# Tuning a minibinder against PulF

The target is a protein from Rhodobacterales listed as PulF, a component of the type II secretory pathway; the sequence used here may be a single domain of it.

Target sequence: MTEEKKPKRPQQVFTLVIEVGRCAGDGLPKGATGAALMCYASGVDEAEAVRETVALLKTADMAPLDVSGYGTLEERLANGDEIDAEERALMQRALAENSVVVAQVTPFYD

Starting binder, 67 residues: RRIDLRGRSLSEIIRILRELAEEEGYEFIMILRREEEEDEEREVLNIEIILRGPNGEEIDVRIRRLN

The two are predicted to dock like this:
Amino acid sequence: MTEEKKPKRPQQVFTLVIEVGRCAGDGLPKGATGAALMCYASGVDEAEAVRETVALLKTADMAPLDVSGYGTLEERLANGDEIDAEERALMQRALAENSVVVAQVTPFYD
Amino acid sequence: RRIDLRGRSLSEIIRILRELAEEEGYEFIMILRREEEEDEEREVLNIEIILRGPNGEEIDVRIRRLN
Repeated sequence: MTEEKKPKRPQQVFTLVIEVGRCAGDGLPKGATGAALMCYASGVDEAEAVRETVALLKTADMAPLDVSGYGTLEERLANGDEIDAEERALMQRALAENSVVVAQVTPFYD
Repeated sequence: RRIDLRGRSLSEIIRILRELAEEEGYEFIMILRREEEEDEEREVLNIEIILRGPNGEEIDVRIRRLN
């Protein structure tokens, strides 16, 4: 069915930091009150990338509480971020596989 | 290094691998992807956990969970 009156924007990879609380089965260390997750996720815009990331984290028994967006790969480069080959590969994997890559977990302790 | 994960729950596998990464100084990378099985009309959560050591060692654990 043709719905061509609305052009679709291409997918981009976004960098997000998701704050999670505690849930049974979340796999976080004992004593931690939560964690910050640095994630790469694809979307046509940041809102879509956020929605998909939150949904997947919930499916994985985590408790997302807050989201900070850090932009696309292009925006981060324009801001002077140094993004090495390993990080770029993970970002490309998120885009190519339509997956959410959690590249860093930083637990919180009171 | 060999780790036997058979028979363990998802949360236990995540905890074991996170603890190993923390103790050994390995990077912990977790990749989440949803897929739908056509003939069963159920969603599957694919979880891949990669631990990457300082010497280029890599542990790659793949888990499928039915929702």

The site centres on a target strand running from Val100 to Val105. Around it lie a helical patch with Leu56, Thr59 and Ala60, a helical stretch with Glu86, Leu90 and Arg93, and a loop from Gly25 to Lys30. The binder meets these with a helix and three strands.

All structures and effects described here come from prediction rather than measurement, and real binding may differ. Each step makes one or two mutations in the template, meaning the best design so far, and is judged against it.

## The binder's helix, loops and first strand

Problem 1. What happens when the binder's helical Arg18 changes to Lys and Arg33, in its first strand, changes to Leu?

Solution. Computed binding goes down sharply. Arg18 rests against the target's Pro29, whereas Lys only grazes Gly27. Arg33 lies against the target's Glu97 and Ser99, and Leu keeps just Ser99. Both contacts thin out, but neither mutation can be blamed alone. The template stands.

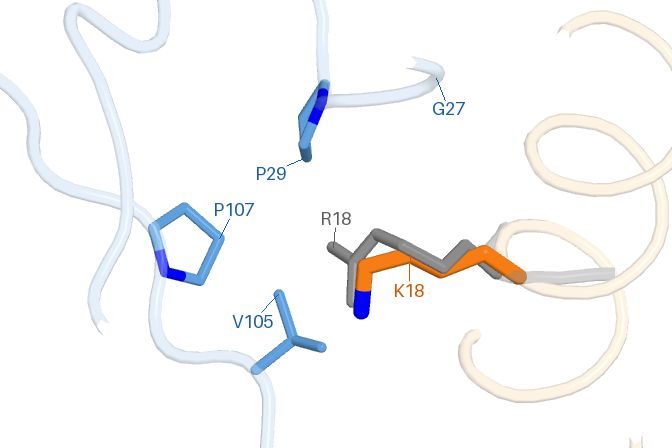
Arg18 to Lys near the target's Gly27, Pro29 and Val105, with the old side chain gray, the new one orange and target residues blue. Here and below, any dashes link polar atoms that lie close in one sampled model; the description keeps to bonds found in a majority of the models.

Problem 2. How does Ile3 to Val, in the binder's opening loop, fare?

Solution. Computed binding holds level. Neither side chain makes lasting contact with the target, so removing one carbon probably goes unnoticed at the interface. Ile3 stays.

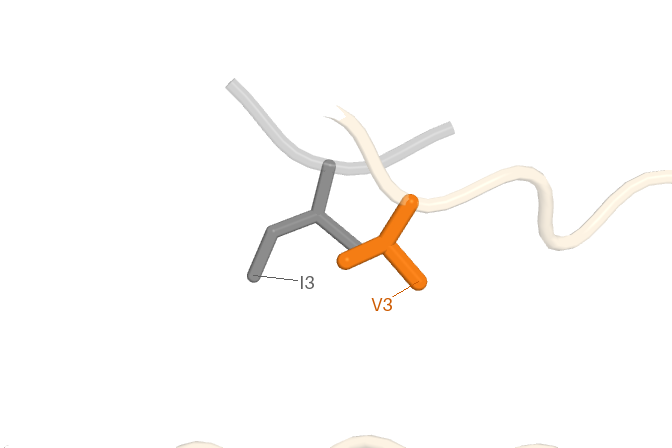
Ile3 to Val, with no target residue close enough to draw.

Problem 3. What follows from Met30 to Ala in the binder's first strand?

Solution. The variant underperforms badly in silico and is dropped. Met30 both hydrogen-bonds backbone to backbone with the target's Val102 and lays its side chain against that residue. Ala keeps the bonding but loses the packing, and the binder's Leu32 also parts from the target's Ala60. Strand pairing apparently needs the support of a substantial nonpolar side chain here.

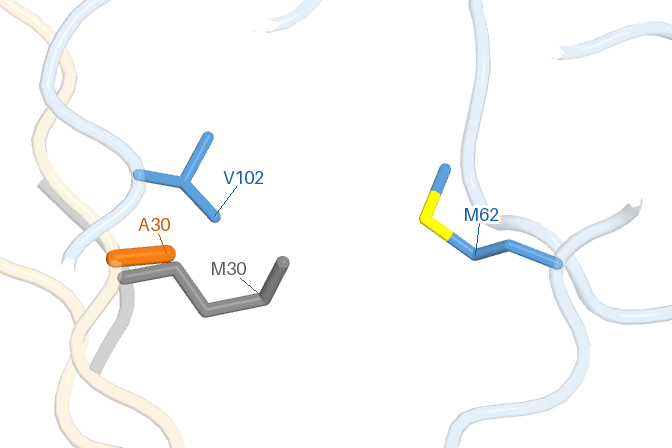
Met30 to Ala beside the target's Met62 and Val102.

Problem 4. And how does Met30 to Arg compare with the template?

Solution. Computed binding goes down steeply, and the variant cannot be placed reliably on the target. Arg has the length that Ala lacks, but its charged tip is probably a poor partner for the target's Val102. The two substitutions suggest that both size and nonpolar character matter. Met30 stays.

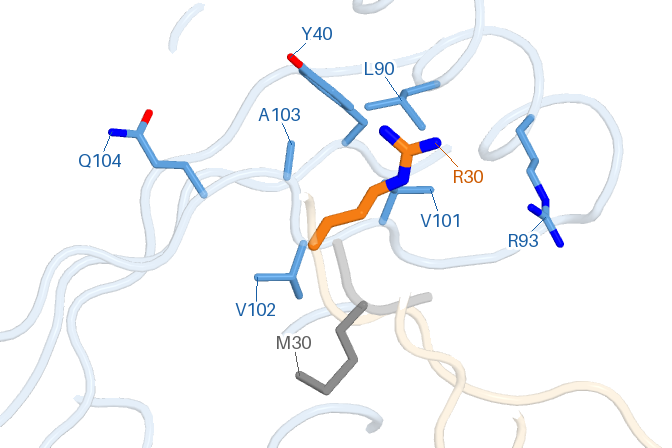
Met30 to Arg, laid onto the template's pose, with target residues including Tyr40, Val102 and Gln104.

Problem 5. What does Leu20 to Ile do in the binder's helix?

Solution. The variant ties with the template in silico. These similarly sized hydrophobic residues both lack a steady partner on the target, which may be why the swap is tolerated. It is not adopted.

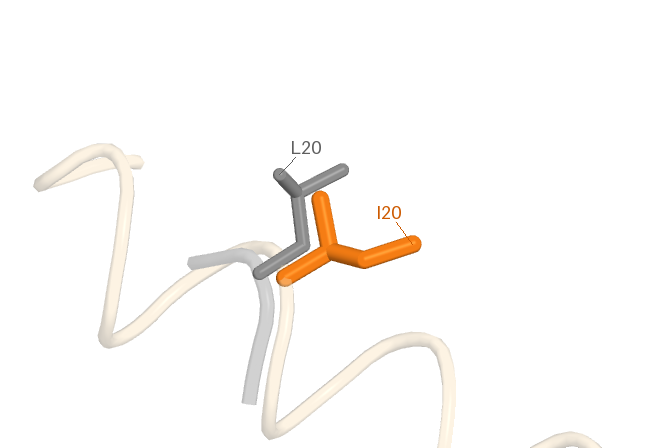
Leu20 to Ile, with no target residue within drawing range.

Problem 6. What is the effect of Asp39 to Glu in a binder loop?

Solution. Computed binding is essentially unchanged. The mutation lengthens an acidic side chain, but neither version engages the target consistently. The template keeps Asp39.

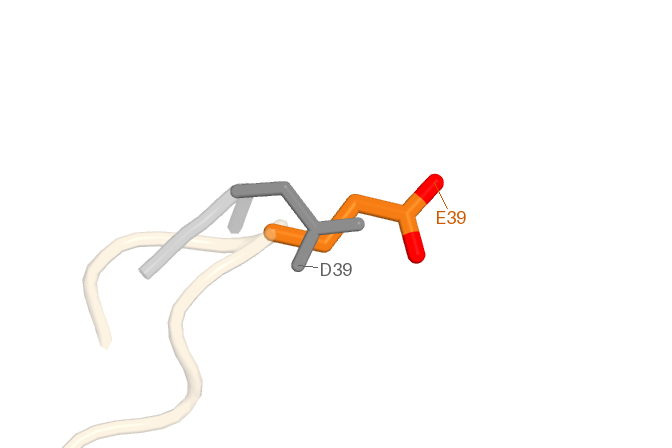
Asp39 to Glu, shown without target residues because none is nearby.

Problem 7. How does the binder respond to Leu32 to Ile in its first strand?

Solution. It performs about equally in silico. Leu32 nestles against the target's Leu56 and Ala60 and pairs its backbone with Val100. Ile gives up Ala60 but retains the rest, suggesting that the Ala60 contact is dispensable while a hydrophobic side chain still meets Leu56. Leu32 remains.

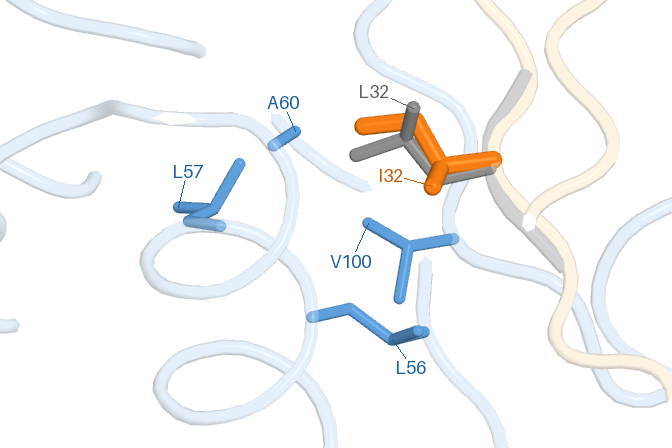
Leu32 to Ile among the target's Leu56, Leu57, Ala60 and Val100.

## Around the target's Glu86

Problem 8. What comes of Arg52 to Phe in the binder's second strand?

Solution. Computed binding stays about where it is. Arg52 forms a salt bridge with the target's Glu86, which the uncharged ring merely brushes. The bridge seems to add little, perhaps because water competes well for surface charges. The template is unchanged.

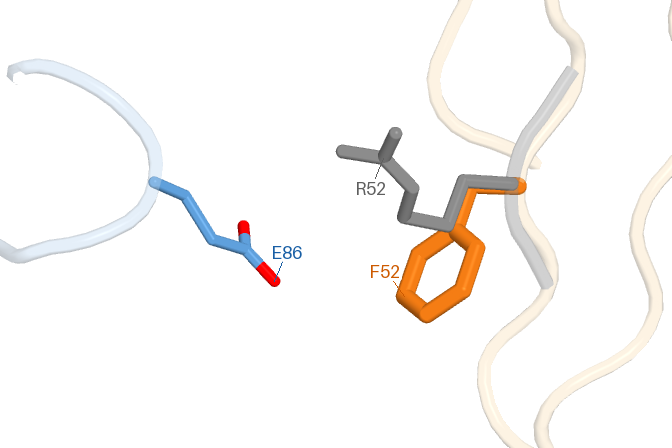
Arg52 to Phe next to the target's Glu86.

Problem 9. What happens with Glu27 to Arg in the binder's first strand?

Solution. Computed binding goes up, and this variant becomes the template. Glu27 holds a negative charge close to the target's negative Glu86. Arg instead lies against Glu86 and forms a salt bridge with it. The gain could come from ending the repulsion, adding the attraction, or both.

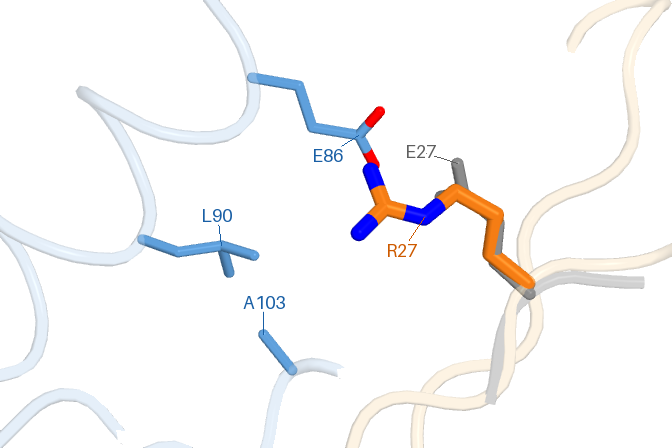
Glu27 to Arg with the target's Glu86, Leu90 and Ala103.

Problem 10. On this template, how does the binder's Arg52 to Lys fare?

Solution. The two are evenly matched in silico. Lys preserves the positive charge and the salt bridge to the target's Glu86, although the binder's Arg27 no longer presses against that residue. With Phe also tolerated, position 52 looks permissive. Arg52 is retained.

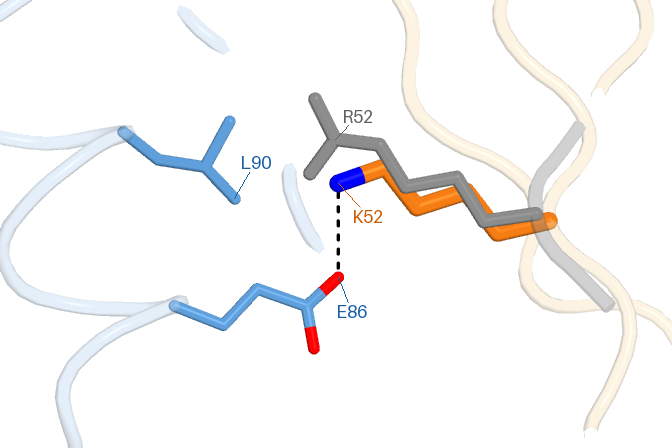
Arg52 to Lys near the target's Glu86 and Leu90.

## The target's glycine-containing loop and Leu56 patch

Problem 11. What does Ser11 to Gly do in the binder's helix?

Solution. The variant outperforms the template in silico and replaces it. Ser11 sits against the target's Gly25, while Gly only skims Gly25, Asp26 and Gly27. New contacts appear nearby: the binder's Leu10 meets the target's Ala60, and its Arg15 meets Gly27. Glycine usually destabilizes a helix, but here removing the side chain may let the helix settle closer to the target.

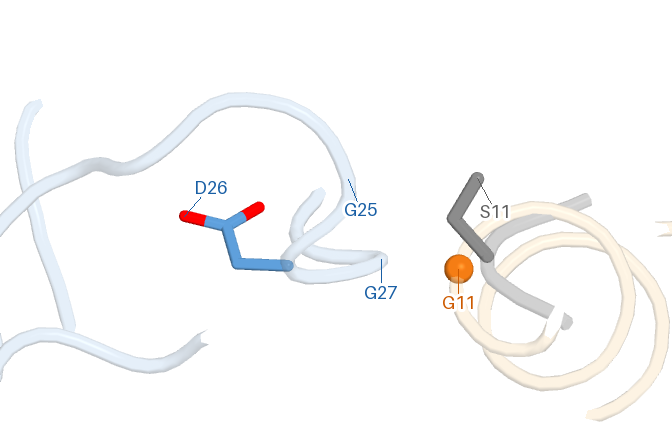
Ser11 to Gly facing the target's Gly25, Asp26 and Gly27.

Problem 12. What results from combining Leu32 to Arg with Glu48 to Asp, in the binder's first and second strands?

Solution. Computed binding goes down by a wide margin, and no trustworthy arrangement of the complex emerges. In the template, Leu32 lies against the target's Leu56, and Glu48 forms a salt bridge with Arg93. Arg may be bringing charge into a hydrophobic patch, and the shorter Asp may fall short of its partner, but these effects cannot be separated. Both mutations are discarded.

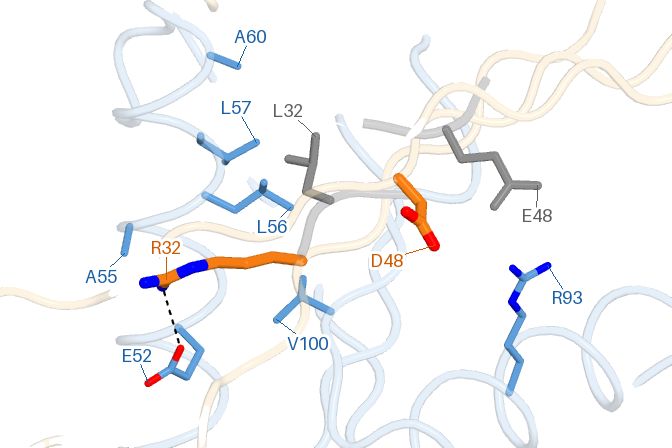
Leu32 to Arg and Glu48 to Asp, with target residues including Leu56, Ala60, Arg93 and Val100.

Problem 13. How do Arg18 to Leu in the binder's helix and Arg34 to Met in its first strand fare together?

Solution. Computed binding goes up, and both mutations enter the template. Position 18 switches from the target's Pro29 to Val105. Met34 gives up a salt bridge with the target's Glu52, keeps Leu56 and adds Thr59. An unfavorable approach between the binder's Arg62 and the target's Arg93 also disappears. Nonpolar side chains plausibly suit these largely nonpolar partners, though the credit belongs to the pair.

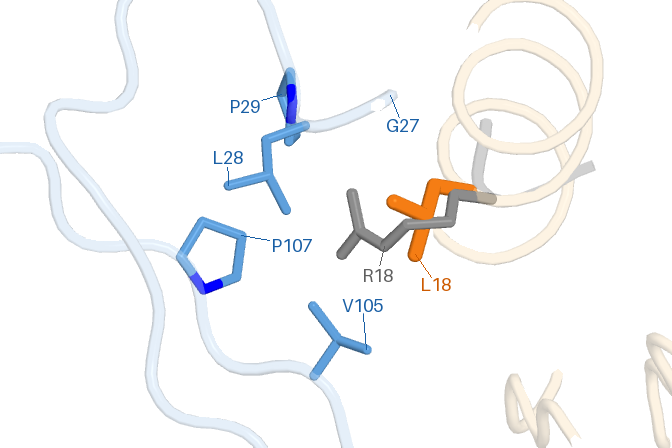
Arg18 to Leu near the target's Leu28, Pro29, Val105 and Pro107.

Problem 14. What about Arg15 to Gln in the binder's helix, together with Asn67 to Leu at its C terminus?

Solution. Computed binding shows no real change. Arg15 lies against the target's Gly27; Gln keeps that contact, reaches Lys30, and adds hydrogen bonds to the backbones of Gly27 and Leu28. Leu67 settles on the target's Thr59, which Asn only grazes, and the binder's Leu18 picks up Leu28 and Pro29. The richer contacts do not explain the flat result, and neither mutation is kept.

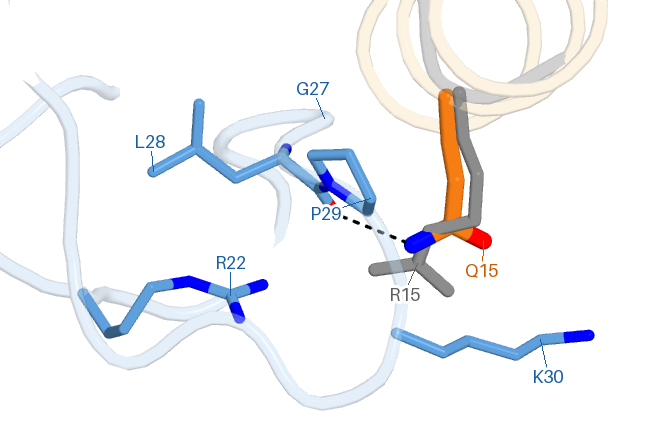
Arg15 to Gln beside the target's Gly27, Leu28, Pro29 and Lys30.

## Along the central strand and its flanks

Problem 15. What follows from Arg27 to Val in the binder's first strand?

Solution. The variant keeps pace with the template in silico. In this template, Arg27 leans on the target's Glu86, forms a salt bridge with it and hydrogen-bonds to the backbone of Ala103. Val makes no lasting contact, and the binder's Arg52 loses its own bridge to Glu86. Since all this costs so little, the gain in step 9 probably comes mainly from removing the negative charge. Arg27 stays.

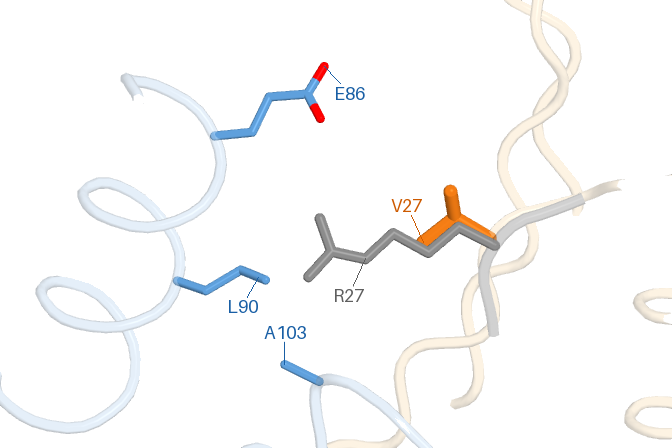
Arg27 to Val with the target's Glu86, Leu90 and Ala103.

Problem 16. How does Arg33 to His, further along that binder strand, perform?

Solution. Computed binding is much the same. Both side chains rest against the target's Ser99, so Arg itself does not appear to be required. This does not reveal whether Leu33 contributes to the drop in step 1. The template keeps Arg33.

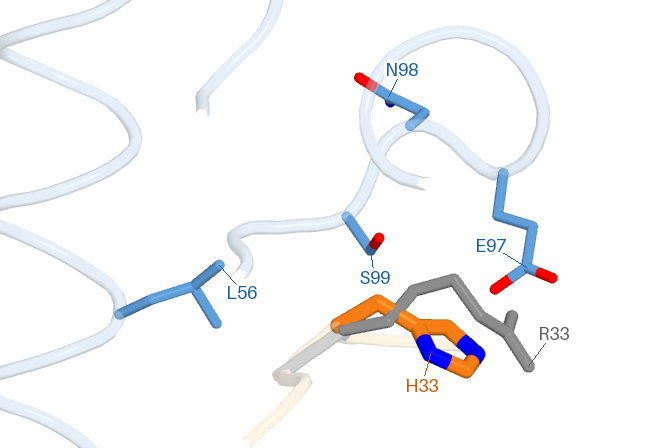
Arg33 to His near the target's Glu97, Asn98 and Ser99.

Problem 17. What happens with Ser9 to Thr in a binder loop, plus Leu18 to Phe in the helix?

Solution. The pair draws level with the template in silico. Neither Ser9 nor Thr9 engages the target steadily. Phe18 keeps the target's Val105 and spreads onto Pro29 and Pro107. There seems to be room for an aromatic ring, but the pair brings no advantage and is left out.

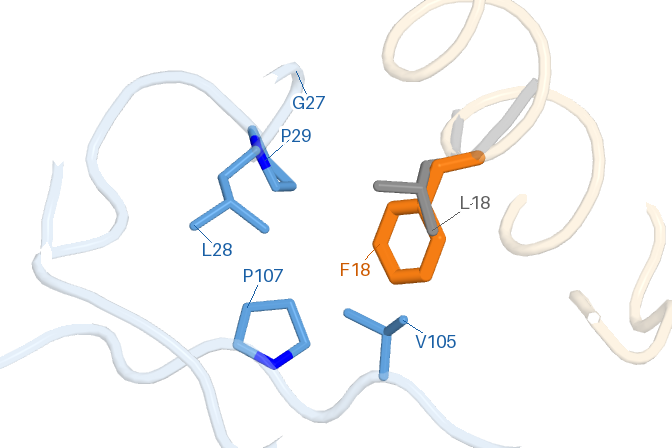
Leu18 to Phe among the target's Pro29, Val105 and Pro107.

Problem 18. What is the effect of Gly11 to Tyr in the binder's helix, along with Ile31 to Trp in its first strand?

Solution. The variant underperforms heavily in silico. Tyr11 presses on the target's Gly25, where Gly only skims the loop. Ile31 lies against the target's Arg93 and Val101; Trp keeps Arg93 but trades Val101 for packing and hydrogen bonds with Glu97 and Ser99. Tyr may push the helix away, or Trp may sacrifice a useful hydrophobic fit. Either or both could be responsible, and the template stands.

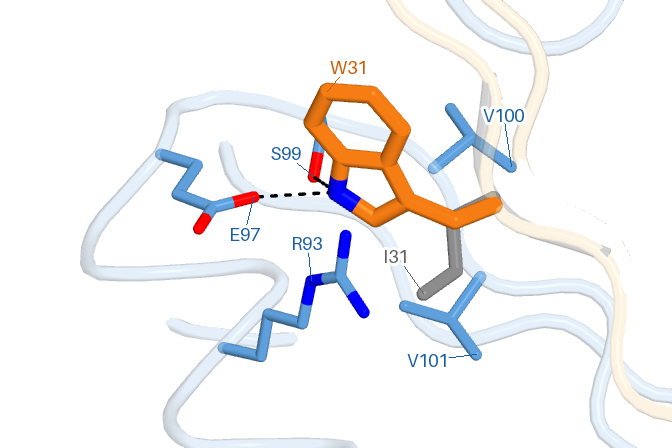
Ile31 to Trp with the target's Arg93, Glu97, Ser99 and Val101.

Problem 19. How does Leu45 to Phe fare in the binder's second strand?

Solution. Computed binding barely moves. Leu45 covers the target's Thr59 and Ala60, and Phe extends to Leu56 as well. The binder's Leu18 also gains the target's Leu28, and its Arg33 regains Glu97. The patch apparently accepts either hydrophobic residue without rewarding the extra size, so Leu45 stays.

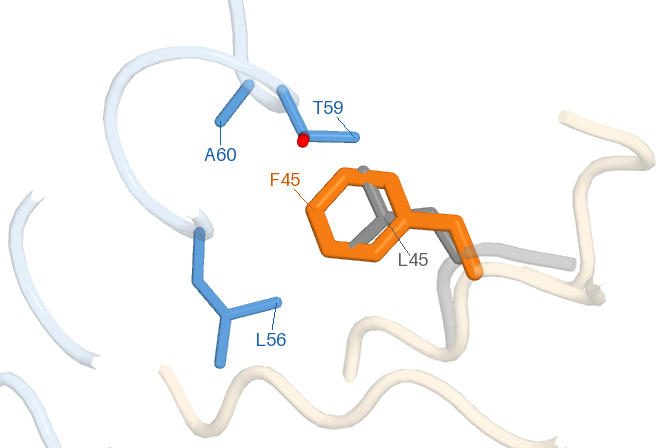
Leu45 to Phe against the target's Leu56, Thr59 and Ala60.

## The resulting interface

The best design is the template from step 13, carrying Ser11 to Gly, Arg18 to Leu, Glu27 to Arg and Arg34 to Met. It far outperforms the starting binder in silico, and its interface is predicted with confidence.

Final binder: RRIDLRGRSLGEIIRILLELAEEEGYRFIMILRMEEEEDEEREVLNIEIILRGPNGEEIDVRIRRLN

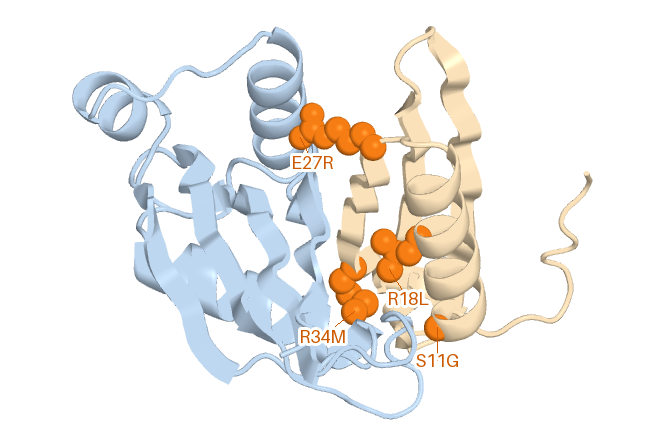
The final complex, with the target pale blue, the binder pale orange and side chains that differ from the start as orange spheres.

The predictions favor a binder strand that pairs with the target's Val100 and Val102 and supports that pairing with nonpolar side chains. Met30 has the clearest evidence, since both Ala and Arg fare far worse. Leu or Ile suits position 32, against the target's Leu56. The binder's Phe28, Ile29 and Ile31 cover the target's Val105, Leu90 and Val101, respectively, though none is tested alone.

On the flanks, the predictions favor Gly11 facing the target's Gly25 loop and, as a pair, Leu18 against Val105 and Met34 against Leu56 and Thr59. Leu or Phe serves at binder position 45. Opposite the target's Glu86, position 27 does about equally well with Arg or Val, and position 52 is tolerant.

They argue against an acidic residue at binder position 27 and a tiny or positively charged one at 30. More tentatively, because these mutations come in pairs, they disfavor Lys18 with Leu33, Arg32 with Asp48, and bulky rings at 11 and 31. Extra contacts alone do not reliably raise computed binding.